# Fitting an antibody to an aldehyde-activating protein

The surface this antibody Fv covers is a patch of strands and loops, mixing charged and hydrophobic side chains, on an aldehyde-activating protein from Pseudomonadota.

Target: MITGSCLCGEVSYEMEESKAGSAFHCHCSDCKKVTGSGKATVVEISENDIEIFGKCKTFEKLGSDGSHVRRAFCPICGSQMFTFVRENVGALFVKVGTMDCSSWIRPVATCWASSASPWSPPDENIKTYQGNPPPG

Starting antibody: VH: QITLKESGPTLVKPTQTLTLTCTVSGFKAKLFSIHWIRQPPGKALEWLGVILIRGLKVYNAAFMSRLTITKDNSKNQVVLTMNNMDPVDTATYYCARNEHGIFYLFYWGQGTLVTVSS VL: DIQMTQSPSSLSASVGDRVTITCKASQDIDTDLAWYQQKPGKAPKLLIYDATYRETGVPDRFSGSGYGTDFTFTISSLQPEDIATYFCQQGESEELTFGQGTKLEIK

Structure prediction before any mutation:
């Protein structure tokens, strides 16, 4: 069982490793601003395969492809927890940095390498896209 | 497809107990909070209560002495029980679901009208 | 316990008019507010959440604003299909509270 929480513990979740989808890095400017870091790292999971506890606040912004990206964070400590793409119903992305044990995470791709900062370059060993991966 | 559907009696006599069942599909009732809301004809929405994902129940203080909400995760059902019905309890009853940690009702059942009369 | 006071209780307007409905919370709820549309005989439908965000499929003539205790819902150009009752709802916690509703009619 995989567990995670925000910094203060008020938002938490539980999921099974076997239910996780793909993990990836994103170096887009929105991900950098939201995390205060060189990238976000996320893992996809069905909303039917994760238990989430506590209150989140959200911030919503259009992504570069016109999708409605909703980012959920702890209203007490500010930790970024989840990303929902509203056009992608039934799935969400967990911010991997919130996991208590994340050593099992194997990112399969890096998105928005064109926006990567020199001080946080894309991982050379992972498939890299200059923007979003092609649809499908 | 995410759906919720209320079922149960449409006519109840005064003093009887109302039992309504919310059957959900497209998601696991275990993983979400389910709310009950009612609306007397031509009047405002009244929030009755919620059952949280860990089974904790929070009720509107005005109804808490008569109200029980339970969840049967194996049947994907949430049950409302309201004791000692009175004609003023005549209303359309809805179940609805919020999103994880976000307390707005993104999905509603169609509602069921319950009439309380002799 | 957070009370929501909505005004006006009813409103008549012409097609093309700008319509404004207000909702006042009894205490600071930050932006934790939703607006619903309810057409006759139907369940409510979420239009606006977190005071300002439109739900998927909601036309851009619908908008919301506000922070703290004072919130506004606007229809920029009223259409015939907008005849409905509109409700606000605070989402500060799992204990929800609805406004009294505003019945909107076309004159």
């Amino acid at each position: 069982m995989i567990t995670g929480s925000c910094l203060c513990g008020e938002v938490s979740y539980e999921m099974e490793e076997s239910k996780a989808g793909s993990a990836f890095h994103c170096h887009c400017s929105d991900c950098k601003k939201v995390t205060g870091s060189g990238k976000a790292t996320v893992v996809e999971i069905s909303e039917n395969d994760i238990e989430i506890f506590g209150k989140c606040k959200t911030f919503e912004k259009l992504g570069s492809d016109g999708s409605h990206v909703r980012r959920a964070f702890c209203p007490i400590c500010g930790s970024q927890m989840f990303t929902f793409v509203r056009e992608n119903v039934g799935a969400l992305f967990v911010k991997v940095g919130t996991m208590d044990c994340s050593s099992w995470i194997r990112p399969v791709a890096t998105c928005w390498a064109s926006s990567a900062s020199p001080w946080s370059p894309p991982d050379e060993n992972i498939k890299t896209y200059q923007g979003n991966p092609p649809p499908g | 497809q995410i759906t919720l559907k209320e079922s149960g009696p449409t006519l109840v006599k005064p003093t009887q107990t109302l039992t309504l069942t919310c059957t959900v599909s497209g998601f696991k009732a275990k993983l979400f909070s389910i709310h009950w809301i009612r609306q007397p004809p031509g009047k405002a929405l009244e929030w009755l209560g919620v059952i949280l994902i860990r089974g904790l129940k929070v009720y509107n203080a005005a109804f808490m002495s008569r109200l029980t909400i339970t969840k049967d995760n194996s049947k994907n059902q949430v049950v409302l029980t309201m004791n000692n019905m009175d004609p003023v309890d005549t209303a359309t009853y809805y179940c609805a679901r919020n999103e994880h940690g976000i307390f707005y009702l993104f999905y509603w059942g169609q509602g069921t009208l319950v009439t309380v009369s002799s | 316990d957070i009370q929501m006071t909505q005004s006006p209780s009813s409103l008549s307007a012409s097609v093309g008019d700008r319509v404004t409905i207000t909702c006042k919370a009894s205490q600071d709820i930050d932006t934790d507010l939703a607006w619903y549309q309810q057409k006759p005989g139907k369940a409510p439908k979420l239009l606006i959440y977190d005071a300002t965000y439109r739900e998927t499929g909601v036309p851009d003539r619908f908008s919301g604003s506000g922070y703290g205790t004072d919130f506004t819902f606007t229809i920029s150009s009223l259409q015939p299909e907008d005849i409905a009752t509109y409700f606000c709802q605070q989402g500060e916690s799992e204990e929800l509270t609805f406004g009294q509703g505003t019945k909107l009619e076309i004159k």

All structures and outcomes are computed rather than measured, with each effect judged by comparing scores of predicted interfaces. Numbering is sequential along each chain. Antibody residues are marked VH or VL, and all others belong to the target. Each design is compared with the parent sequence, the best so far.

## Design 1

Problem: VL D32 forms salt bridges with target K55 and K57, while VL G91 grazes K55. What does VL D32Q/G91E do?

Solution: Predicted affinity falls, and the parent stays. The model cannot place the variant reliably, so the lost acid beside two lysines is only a suspect.

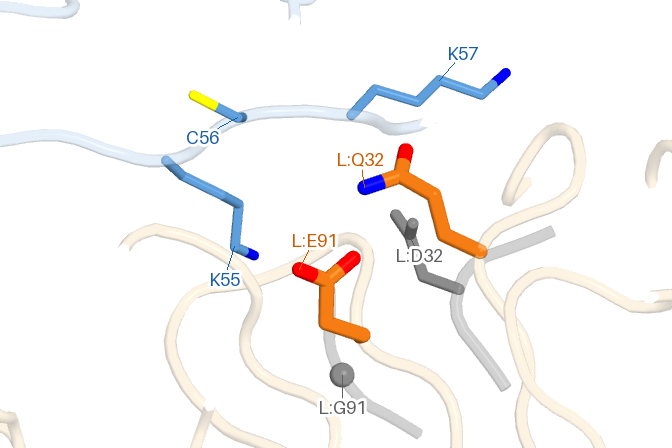
VL D32Q/G91E near target K55, C56 and K57, with old side chains gray, new ones orange and target residues blue. Only one of the repeated predictions is pictured each time, with dashes for its possible hydrogen bonds; the discussion ignores those that don't recur across predictions.

## Design 2

Problem: VH G101 makes a backbone hydrogen bond with target C56, and VH F103 rests against K55. How does VH G101V/F103Y fare?

Solution: It is predicted to strengthen binding and becomes the parent sequence. The valine keeps the backbone bond and nestles against C56, F82 and F84, while the tyrosine stays on K55. VH H100 gains contact with F84, and VH I102 eases off T58. Burying hydrophobic surface probably helps, though neither mutation is tested alone.

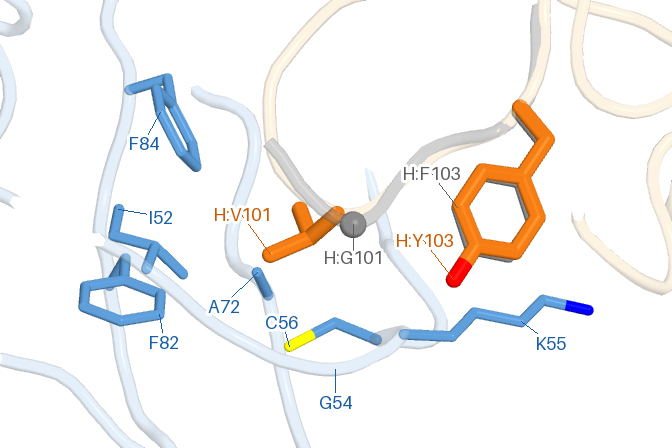
VH G101V/F103Y with target K55, C56, F82 and F84.

## Design 3

Problem: VH I53 lies against target F53, and VH I102 skims C56, T58 and R70. What follows from VH I53W/I102P?

Solution: The design scores far below the parent and is dropped. No dependable structure emerges to explain why. Tryptophan may be too bulky, or proline may distort CDR-H3.

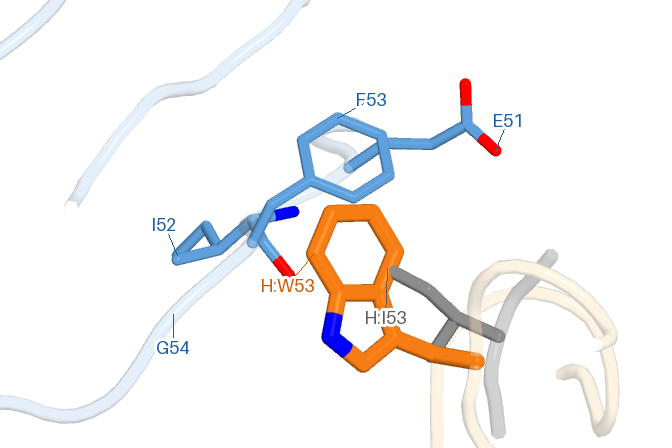
VH I53W, laid onto the parent's pose, near target E51, I52 and F53.

## Design 4

Problem: VH F32 touches target E47, while VH V101 bonds to the C56 backbone and meets F82 and F84. What about VH F32R/V101Y?

Solution: The pair is predicted to destabilize the complex greatly and is discarded. Arginine gains a salt bridge with E47. Tyrosine reaches I52, T58 and A72 but loses the backbone bond and F82, suggesting that its ring is too large to seat properly.

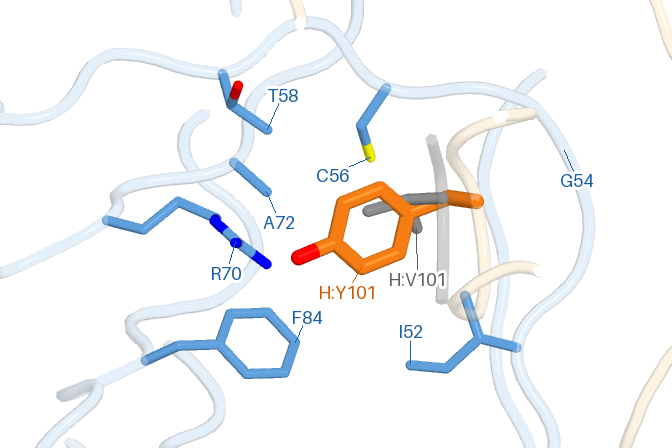
VH V101Y among target I52, C56, T58, A72 and F84.

## Design 5

Problem: VH G26 brushes target N48, and VH R54 pairs with E14 while leaning on F53. How does VH G26D/R54E compare?

Solution: Predicted affinity is about unchanged, so the parent stays. Aspartate still only brushes N48. Glutamate gives up the salt bridge but keeps the F53 contact, hinting that positive charge is dispensable here.

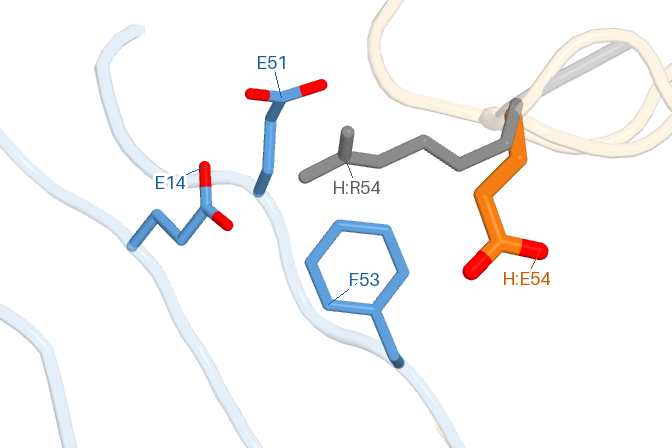
VH R54E beside target E14, E51 and F53.

## Design 6

Problem: VH Y103 lies along target K55, and VL T31 hydrogen-bonds to K57. What comes of VH Y103L/VL T31V?

Solution: It is inferior by the score and is set aside. Leucine hardly reaches K55, and valine has no lasting contact. Losing both the ring and the threonine hydroxyl apparently outweighs new bonds to K55 from VL G91 and VL E92.

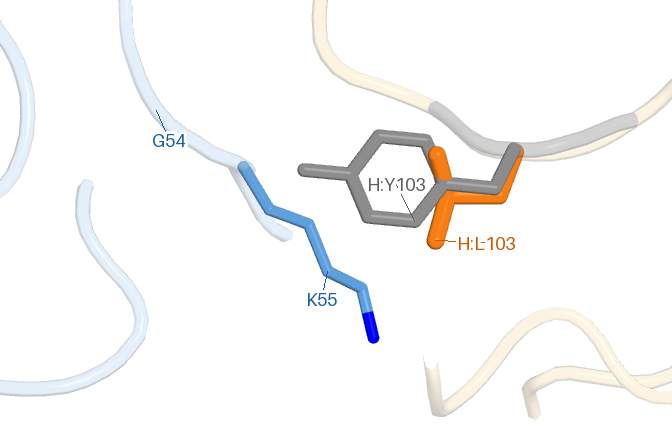
VH Y103L next to target G54 and K55.

## Design 7

Problem: VH K28 hydrogen-bonds to the backbone of target N48, and VH F106 grazes R70. Where does VH K28S/F106D land?

Solution: It scores below the parent, which stays. Serine seems too short for the N48 bond, and aspartate finds no steady partner. VH E99 gains a salt bridge with R70, but VL D32 loses its bridge with K57, so the cost may be spread out.

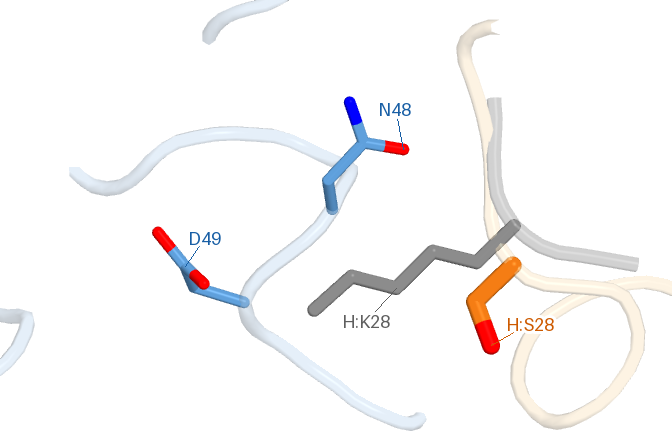
VH K28S near target N48 and D49.

## Design 8

Problem: VL D50 hydrogen-bonds to target T58, and VL T56 lightly touches R86. What is the effect of VL D50L/T56E?

Solution: Predicted affinity falls steeply, and neither mutation is kept. The modelled placement is too uncertain to show a cause, although leucine cannot supply the side-chain bond to T58.

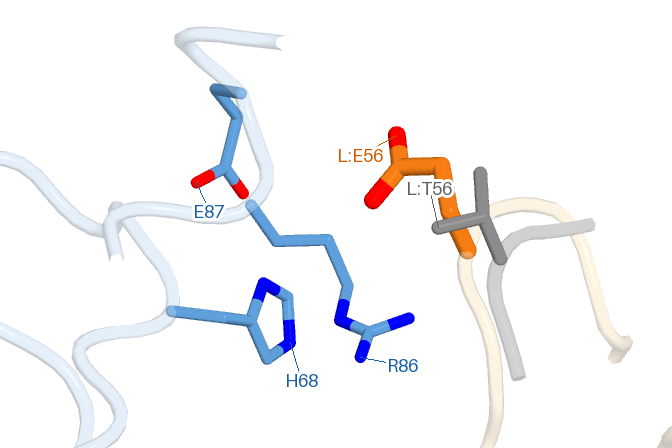
VL T56E near target H68, R86 and E87.

## Design 9

Problem: VH I53 contacts target F53, and VL G91 just reaches K55. How does VH I53F/VL G91Q perform?

Solution: It is predicted to weaken binding greatly and is dropped. Either larger side chain could crowd the interface, but there is no trustworthy pose to confirm that.

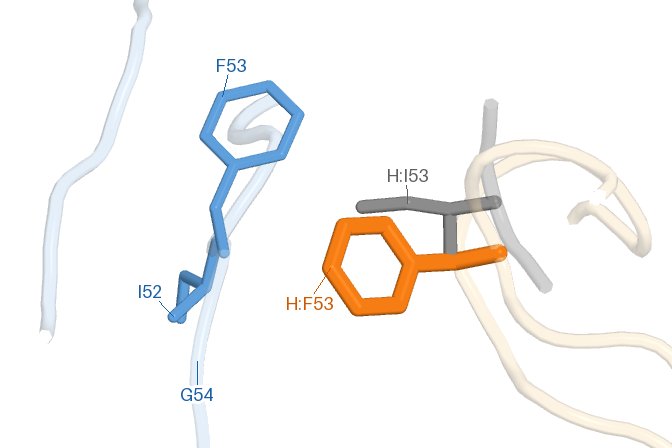
VH I53F beside target I52, F53 and G54.

## Design 10

Problem: VH L31 sits against target N48 and E51, and VH Y103 against K55. What happens with VH L31Y/Y103H?

Solution: The design scores below the parent and is not kept. The new tyrosine adds contacts with D49 and I50, and histidine still meets K55. These contacts do not explain the decline.

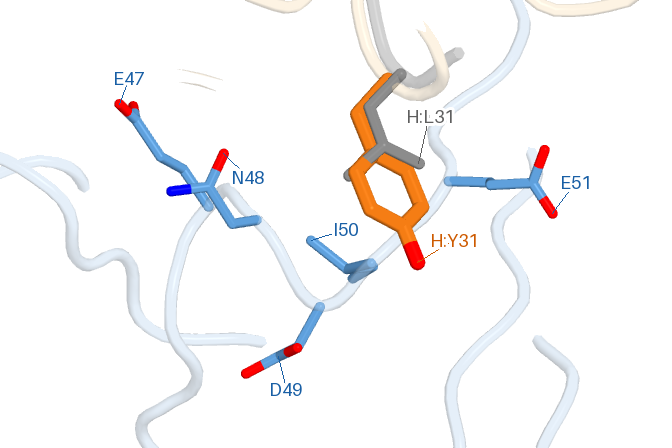
VH L31Y along target N48, D49, I50 and E51.

## Design 11

Problem: VL D32 bridges target K55 and K57, while VL Y53 rests on E60 and bonds to its backbone. What does VL D32Q/Y53N bring?

Solution: It is predicted to destabilize the complex, so the parent stays. Glutamine manages only a hydrogen bond to K55, asparagine scarcely reaches E60, and VL T31 releases K57. Lost charge pairing and lost ring contact could both contribute.

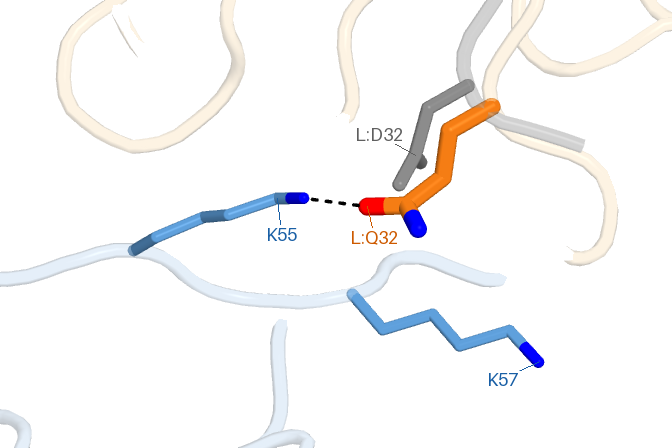
VL D32Q with target K55 and K57.

## Design 12

Problem: VH E99 sits near the like-charged target E47, and VH I102 skims C56, T58 and R70. How does VH E99D/I102T fare?

Solution: Predicted affinity rises, making this the parent sequence. Aspartate forms a salt bridge with R70, while threonine remains peripheral. VH H100 now leans on E47, VH V101 on I52, and VL E92 pairs with K55, though VL Y49 loses its R70 bond and E60 packing. The shorter acid plausibly trades repulsion for attraction, but threonine may share the credit.

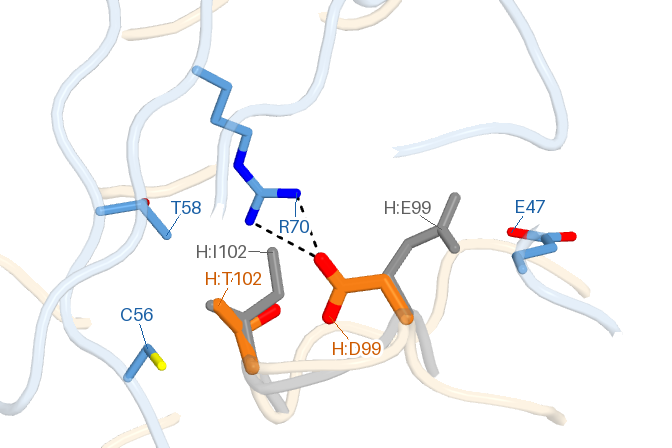
VH E99D/I102T with target E47, C56, T58 and R70.

## Design 13

Problem: VH D99 pairs with target R70, and VH V101 touches I52, C56, F82 and F84. What results from VH D99E/V101G?

Solution: This double reversion is far inferior by the score and is discarded. Glutamate again sits near E47, and glycine retains only the C56 backbone bond. Since VH T102 and VH Y103 remain, at least one of the reverted positions appears to matter greatly.

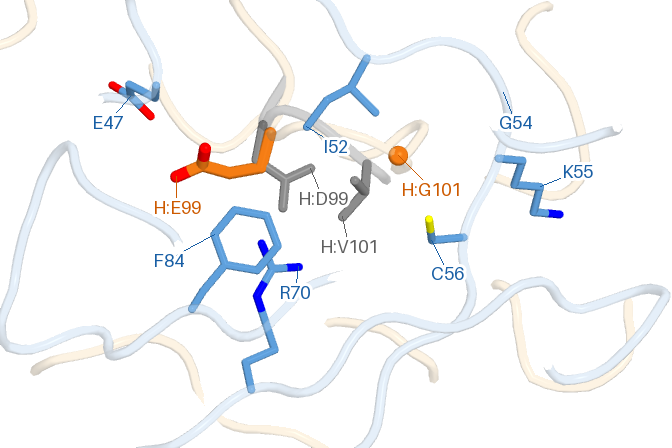
VH D99E/V101G among target E47, I52, C56, R70 and F84.

## Design 14

Problem: VH R54 now bridges target E14 and E51 and lies on F53, while VH Y103 meets K55. What does VH R54S/Y103H do?

Solution: Binding is predicted to weaken, and the parent stays. Serine makes no stable contact, whereas histidine holds K55. Given that design 5 tolerates charge reversal, lost F53 contact or the histidine seems a likelier cause than lost charge.

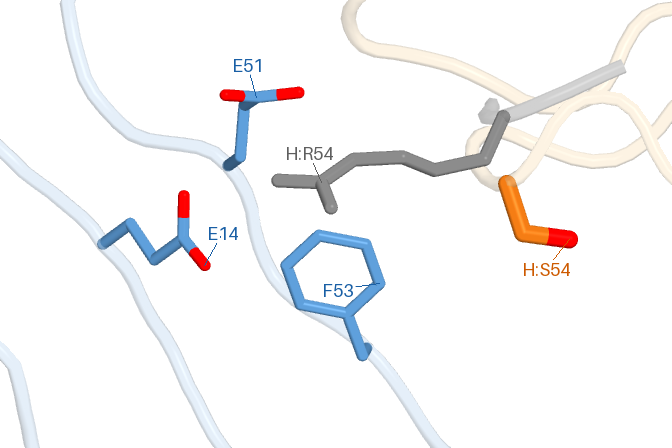
VH R54S near target E14, E51 and F53.

## Design 15

Problem: VH I53 touches target F53, and VL Y53 both contacts E60 and bonds to its backbone. How does VH I53F/VL Y53H compare?

Solution: It scores far below the parent and is dropped. Phenylalanine adds contact with E51, while histidine stays against E60 without the hydrogen bond. That missing bond or the phenylalanine's bulk may be responsible.

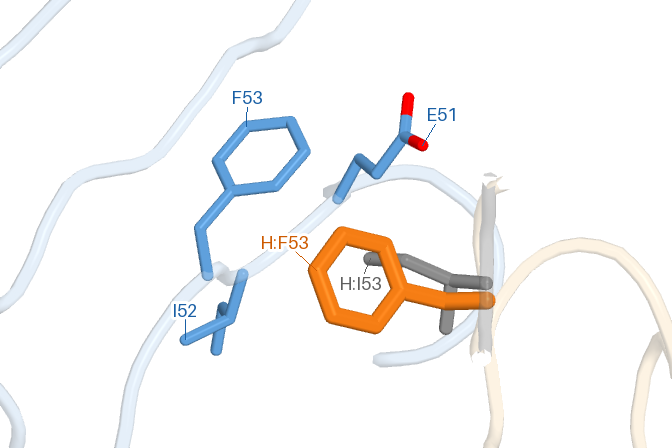
VH I53F with target E51, I52 and F53.

## Design 16

Problem: VH I53 and VH R54 both lie against target F53, and the arginine also pairs with E14 and E51. What follows from VH I53F/R54Y?

Solution: Predicted affinity falls, leaving the parent in place. Both rings meet F53, and phenylalanine also reaches E51 and I52. The arginine's bridges vanish, VH H100 leaves F84, and VL E92 loses its K55 bridge, perhaps because the rings shift the antibody's seating.

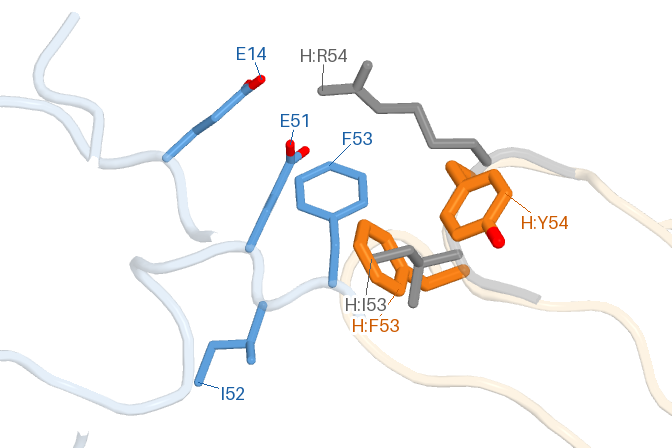
VH I53F/R54Y beside target E14, E51, I52 and F53.

## What this target wants

The best is design 12, carrying VH E99D/G101V/I102T/F103Y with VL unchanged. It scores far above the start, and its predicted interface has moderate confidence.

Final antibody: VH: QITLKESGPTLVKPTQTLTLTCTVSGFKAKLFSIHWIRQPPGKALEWLGVILIRGLKVYNAAFMSRLTITKDNSKNQVVLTMNNMDPVDTATYYCARNDHVTYYLFYWGQGTLVTVSS VL: DIQMTQSPSSLSASVGDRVTITCKASQDIDTDLAWYQQKPGKAPKLLIYDATYRETGVPDRFSGSGYGTDFTFTISSLQPEDIATYFCQQGESEELTFGQGTKLEIK

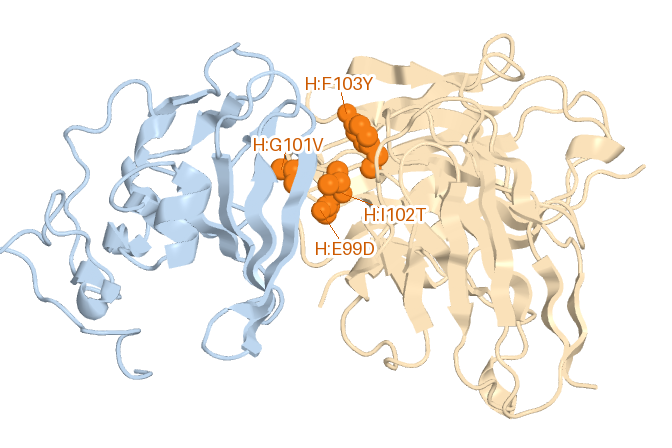
The final complex, with the target pale blue, the antibody pale orange and mutated side chains as orange spheres.

In CDR-H3, the predictions favor a compact hydrophobic residue at VH 101 that fits against target I52, F82 and F84 while keeping the backbone bond to C56. Alongside it they favor a short acid at VH 99 facing R70 and a tyrosine at VH 103 along K55.

Around that core, the preferred design keeps acids at VL 30, VL 32 and VL 92 for target K55 and K57. It also retains hydrogen bonds from VL T31 to K57, VL D50 to T58, VL Y53 to E60 and VH K28 to N48. Target F53 seems best served by isoleucine at VH 53 and a long side chain, of either charge, at VH 54.

The predictions argue against aromatic rings at VH 53, glycine or tyrosine at VH 101, larger residues at VL 91, and removal of the light chain's polar contacts. Because every mutation comes paired with another, these preferences for single positions remain inferences.